Scientist: The target is a DUF2267 domain-containing protein from Alphaproteobacteria: MSDDQDTPILPEDEQKRIALKEILEAWDSAVDQGVSPEIVASSAIFSALTDMIDLYGEETVAEMVAEWPDRIRDGEFTLKNPS

The starting design is a 65-residue minibinder: SPEERRNRRRFPQDLRLLHALVVTAEREGLMTPRVIRRIAEAREAAATGDASRLEEAVLDLYAAM

This is the structural model for those sequences.
Amino acid sequence: MSDDQDTPILPEDEQKRIALKEILEAWDSAVDQGVSPEIVASSAIFSALTDMIDLYGEETVAEMVAEWPDRIRDGEFTLKNPS
Amino acid sequence: SPEERRNRRRFPQDLRLLHALVVTAEREGLMTPRVIRRIAEAREAAATGDASRLEEAVLDLYAAM
Repeated sequence: MSDDQDTPILPEDEQKRIALKEILEAWDSAVDQGVSPEIVASSAIFSALTDMIDLYGEETVAEMVAEWPDRIRDGEFTLKNPS
Repeated sequence: SPEERRNRRRFPQDLRLLHALVVTAEREGLMTPRVIRRIAEAREAAATGDASRLEEAVLDLYAAM
């Protein structure tokens, strides 16, 4: 806390908030400039994968994403009843 | 207006994100009192229809997880 003056990284919750806010703002900016949401989404995925692979390596990233098909089919990212 | 168009786009996106965050929190066992409070705040913001308030609440929920 007060003795973190040599720490180069913000508290984790601040990092998470800033990261999501900046990604959402970049999305809005691209759409405002005429980019379709499909292209924004595919570009974000492509970009994220290159950074994850640089950080963790191909095998680790492949294992991380291996659960995504089941989570998608289970509706984790699907809003069913918006009202 | 440009602001109205952004809000019409942003609000549904944030509702979808709120849903995903809630499901993720449940799946990963992150339903702490703080996360539960943030979920309630985000649902209240969604009920108002205020896009800016919902966006802030979604960011706060994500940060707490």

Where do they meet?

Colleague: Binder helix 1 spans target L24, D28 and the G75 to L79 loop, while helix 3 lies against target D13, K16, R17, L20 and K21. All structures and outcomes here come from computed predictions, not measurements.

Scientist: Does the binder edit Q13Y do anything to binding at all?

Colleague: Not really, it's predicted to be neutral. In helix 1, glutamine grazes target W27 and D28, whereas tyrosine rests against L24 and L79. Binder R16 gains contacts, but binder H19 loses two hydrogen bonds, perhaps cancelling the benefit. The parent sequence stays.

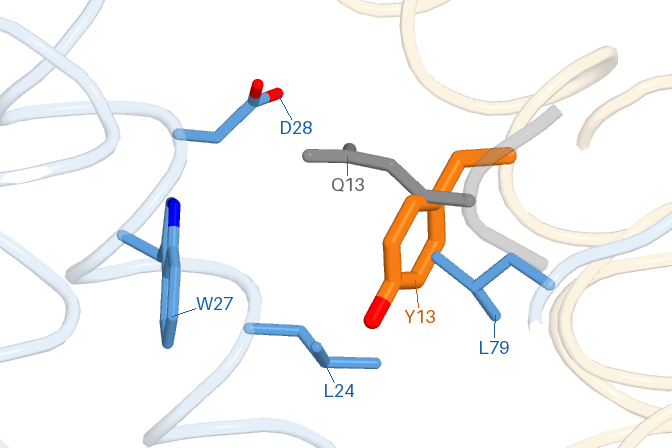
Q13Y, with the old side chain gray, the new one orange, and target L24, W27, D28 and L79 blue. Only one of the repeated predictions is pictured each time, with dashes for its possible hydrogen bonds; the text follows the consensus of the predictions, so the two can differ.

Scientist: How do P12E, E44A and E55Q together change affinity?

Colleague: They probably raise it, by the prediction, and this becomes the parent sequence. Positions 12 and 44 have no steady target contact before or after, and Q55 in helix 3 only begins to brush target L24. Binder R6 and R9 lose salt bridges to target D28, so the contacts don't explain the gain.

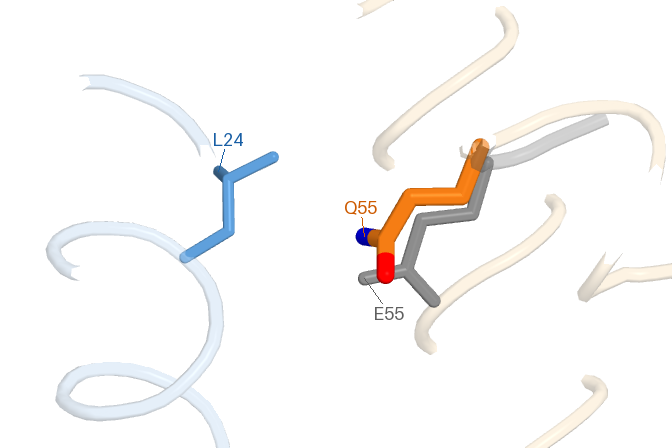
E55Q beside target L24.

Scientist: Does T24N with Y62W strengthen binding?

Colleague: Yes, predicted binding strengthens, and both carry forward. In helix 3, tryptophan keeps tyrosine's contacts with target K16 and L20 and adds a hydrogen bond to the K16 backbone. In helix 1, asparagine loses threonine's hydrogen bond to target E76. The indole NH may help, but this step doesn't separate the edits.

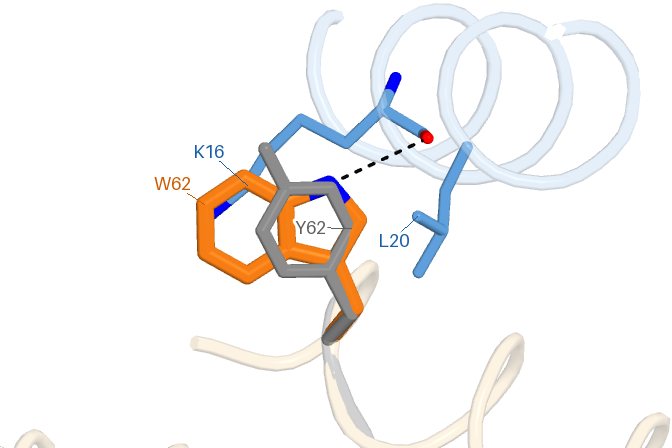
Y62W beside target K16 and L20.

Scientist: Judge the H19R and W62Y variant: does binding drop?

Colleague: Yes, it's predicted to drop sharply. H19 in helix 1 hydrogen-bonds to the backbone of target G75, E76 and T78, a loop that arginine only skims. Returning to tyrosine also removes the added bond to target K16, so both edits may contribute.

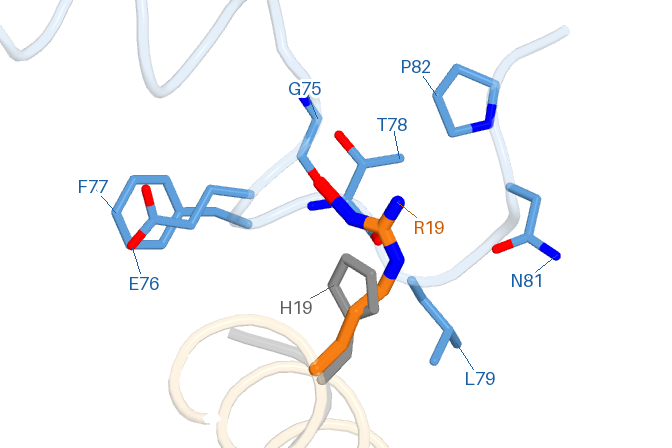
H19R at the target loop around G75 to L79.

Scientist: Do Q13M, Q55Y and E56R together do anything to binding?

Colleague: Yes, they weaken it in the model. M13 settles against target W27 and Y55 against target L24, where the glutamines made only light contact. But E56R removes a helix 3 salt bridge to target R17, and binder R27 loses one to target D74. Those losses may outweigh the packing.

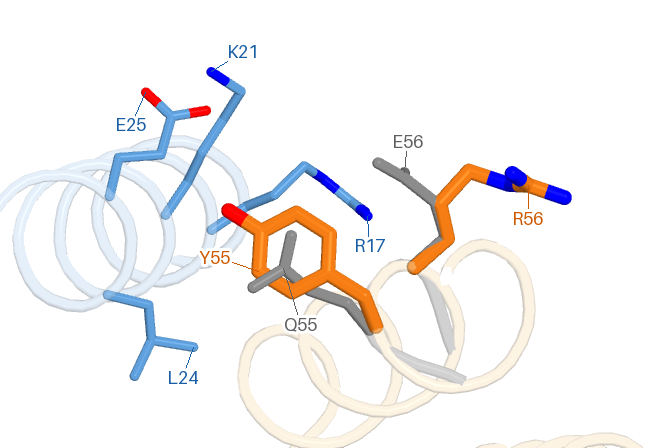
Q55Y and E56R near target R17, K21, L24 and E25.

Scientist: How does L17D change affinity?

Colleague: It's expected to lower it. This helix 1 leucine packs against target L24, which aspartate hardly reaches, and binder R10 loses its hold there too. A short, charged side chain probably suits that hydrophobic patch poorly.

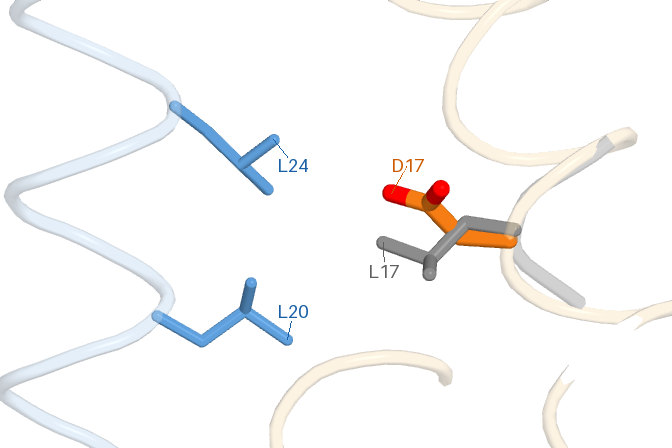
L17D near target L20 and L24.

Scientist: Does Q55R strengthen binding?

Colleague: No, predicted binding stays about the same. Arginine turns a light touch on target L24 into packing and forms a salt bridge with D28. However, binder R10 lets go of target L24, and binder R27 of target D74. It looks like an even trade, and Q55 stays.

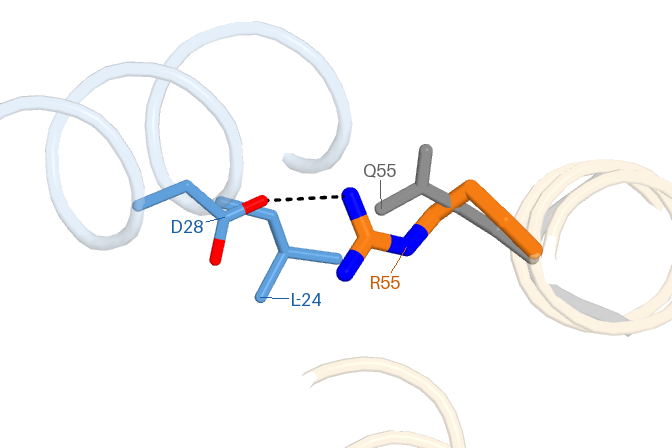
Q55R beside target L24 and D28.

Scientist: Judge the R10Y variant: does binding drop?

Colleague: Yes, computed binding drops steeply. From helix 1, arginine lies against target L24, hydrogen-bonds to its backbone and pairs with D28. Tyrosine merely packs against target D28, with no positive charge to complement it.

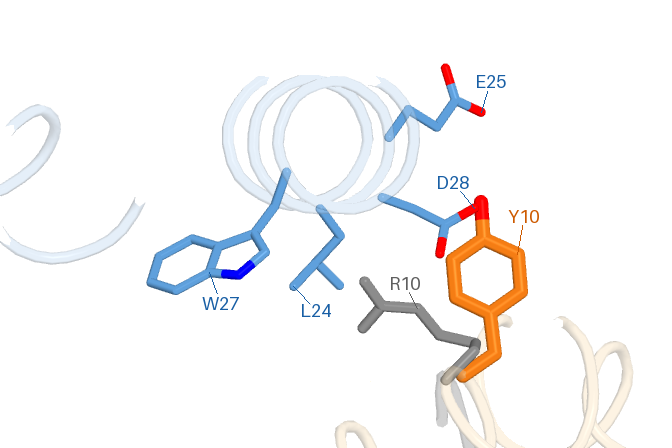
R10Y near target L24, E25, W27 and D28.

Scientist: Does V58Y with A63D do anything to binding?

Colleague: Yes, it greatly weakens predicted binding. In the parent sequence's helix 3, V58 grazes target L20, and A63 sits against target D13 and R17. The variant can't be placed reliably, so its contacts are unknown. Crowding by tyrosine or repulsion between aspartate and target D13 are only possibilities.

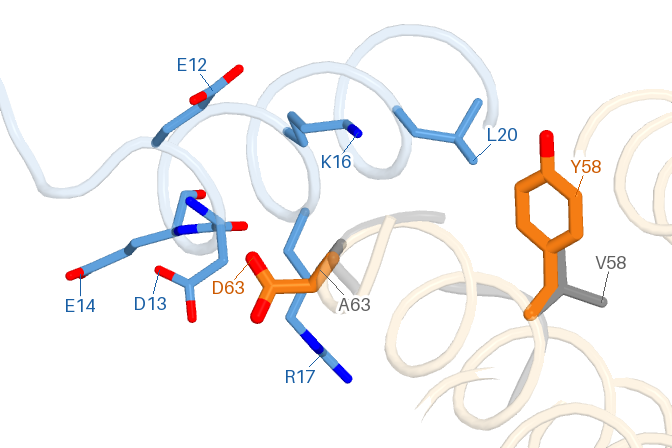
A63D and V58Y laid onto the earlier design's pose, near target D13, K16, R17 and L20.

Scientist: How does L59A change affinity?

Colleague: The prediction is a large decrease. From helix 3, leucine contacts target R17, L20 and K21, while alanine reaches only K21. Binder R10 and R27 also lose contacts. Leucine probably fills a space between target L20 and the hydrocarbon stems of the two basic residues.

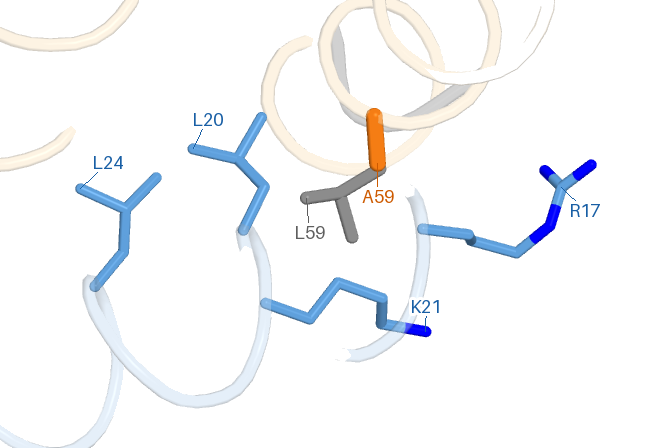
L59A among target R17, L20, K21 and L24.

Scientist: Does H19R with M65A strengthen binding?

Colleague: No, modelled binding gets much weaker. Of histidine's contacts, arginine keeps only the hydrogen bond to target G75. Position 65, at the binder's tail, just brushes target K16 either way. Both steps containing H19R fare badly, which points to that edit, though neither isolates it.

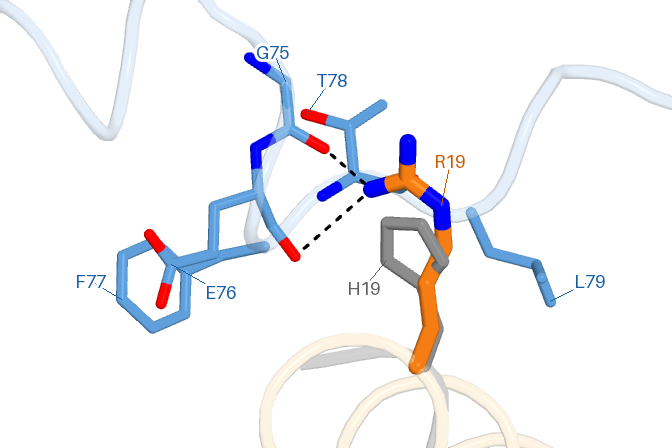
H19R beside target G75, E76, F77, T78 and L79.

Scientist: Judge the L59M variant: does binding drop?

Colleague: Yes, it drops in the prediction. Methionine touches target R17, L20 and K21 just as leucine does, so the contacts don't explain it. Perhaps the branched, less flexible leucine fits better.

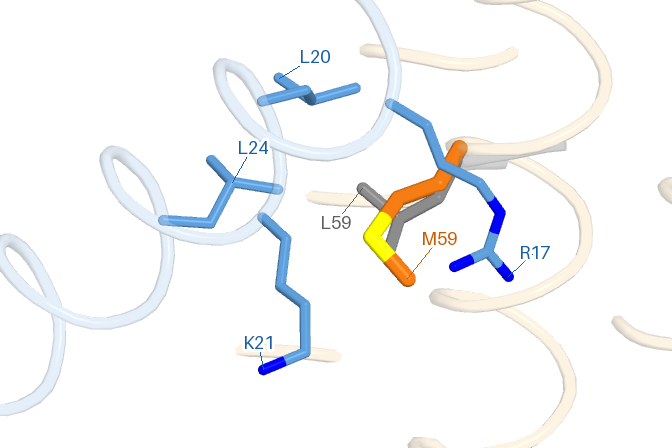
L59M among target R17, L20, K21 and L24.

Scientist: Does Q13Y do anything on the current parent sequence?

Colleague: Yes, here it weakens predicted binding considerably. Tyrosine replaces glutamine's light contacts with packing on target L24, but binder R10 loses its packing and hydrogen bond there, and binder H19 comes off target L79. An edit that is neutral in one background can be costly in another.

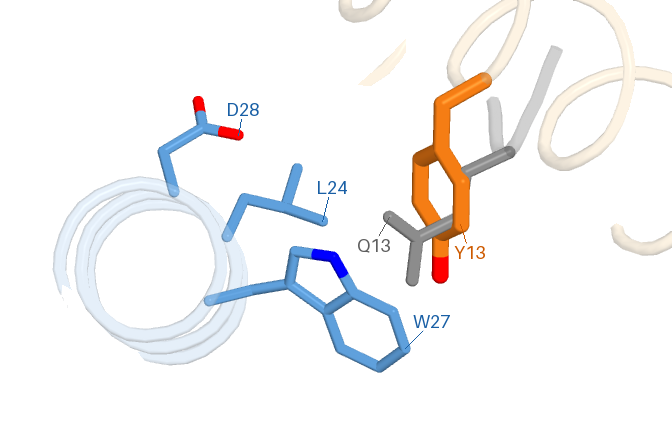
Q13Y near target L24, W27 and D28.

Scientist: How does D14G change affinity?

Colleague: It's predicted to raise it, and the edit joins the parent sequence. In helix 1, aspartate grazes target L24, while glycine makes no steady contact. Binder R6 and R9 regain salt bridges to target D28, with R6 leaving target D32, and binder R10 shifts its packing from target L24 to D28. Removing a nearby negative charge may free these arginines to rearrange.

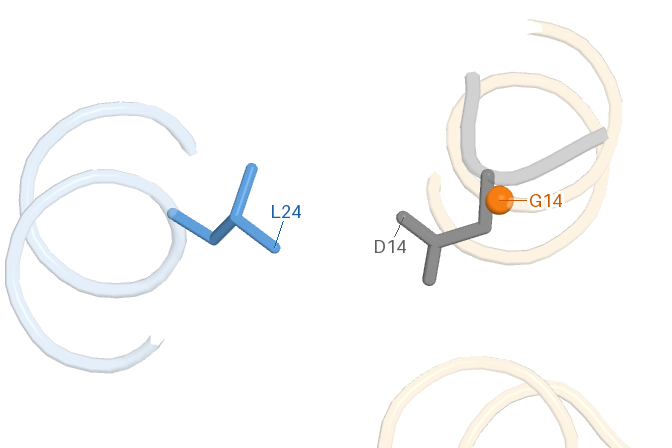
D14G near target L24.

Scientist: Does Q55L strengthen binding?

Colleague: No, computed binding stays about the same, so glutamine remains. In this parent sequence Q55 rests on target L24, while leucine only brushes it. Extra hydrophobicity brings no apparent benefit.

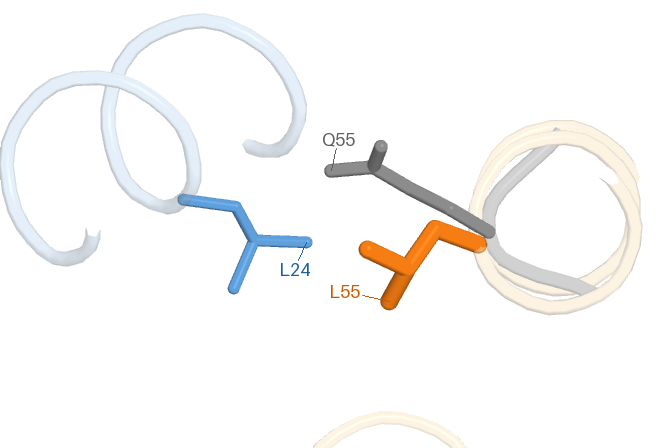
Q55L beside target L24.

Scientist: Judge the H19Y and E56K variant: does binding drop?

Colleague: Yes, a large drop is predicted. Tyrosine lies against target T78 and L79 but keeps only the G75 hydrogen bond. Lysine gives up the salt bridge to target R17, and binder R27 loses its bridge to target D74. Either edit could be responsible.

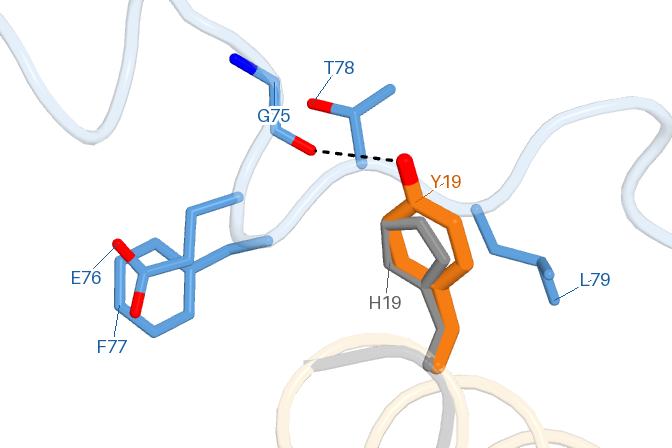
H19Y beside the target's G75 to L79 loop.

Scientist: Which design comes out best overall?

Colleague: The one carrying P12E, D14G, T24N, E44A, E55Q and Y62W. It has a confidently modelled interface and is predicted to bind far better than the start: SPEERRNRRRFEQGLRLLHALVVNAEREGLMTPRVIRRIAEARAAAATGDASRLQEAVLDLWAAM

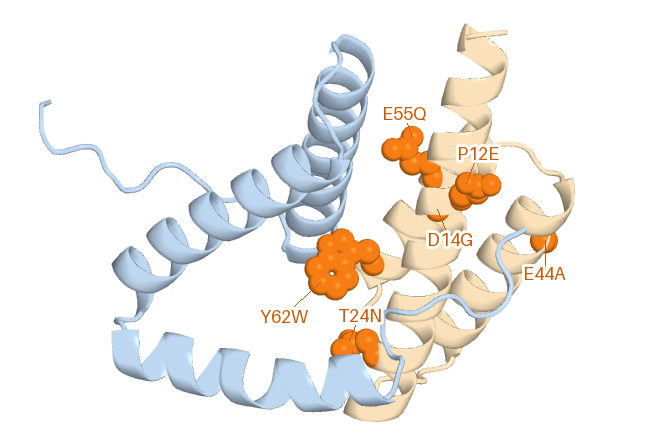
The final complex, with the target pale blue, the binder pale orange and side chains that differ from the start as orange spheres.

Scientist: So what does this target want from a binder?

Colleague: On helix 1, the predictions favor histidine at 19 to hydrogen-bond with the target loop's backbone, leucine at 17 against target L24, and arginines at 6, 9 and 10 around target D28. Binder R27 pairs with target D74 and E76, and in the final model binder N24 also bonds to E76.

On helix 3, they favor leucine at 59 among target R17, L20 and K21, and acidic residues at 56 and 60 facing target R17. Tryptophan at 62 and alanine at 63 also appear to suit the site, though positions 56, 62 and 63 change only alongside other edits, and 60 is untested.

They disfavor aspartate at binder positions 14 and 17, tyrosine at 10, and alanine or methionine at 59. Replacing H19, making 56 positive or putting tyrosine at 13 also looks risky. New packing tends not to pay when existing hydrogen bonds or salt bridges are lost with it.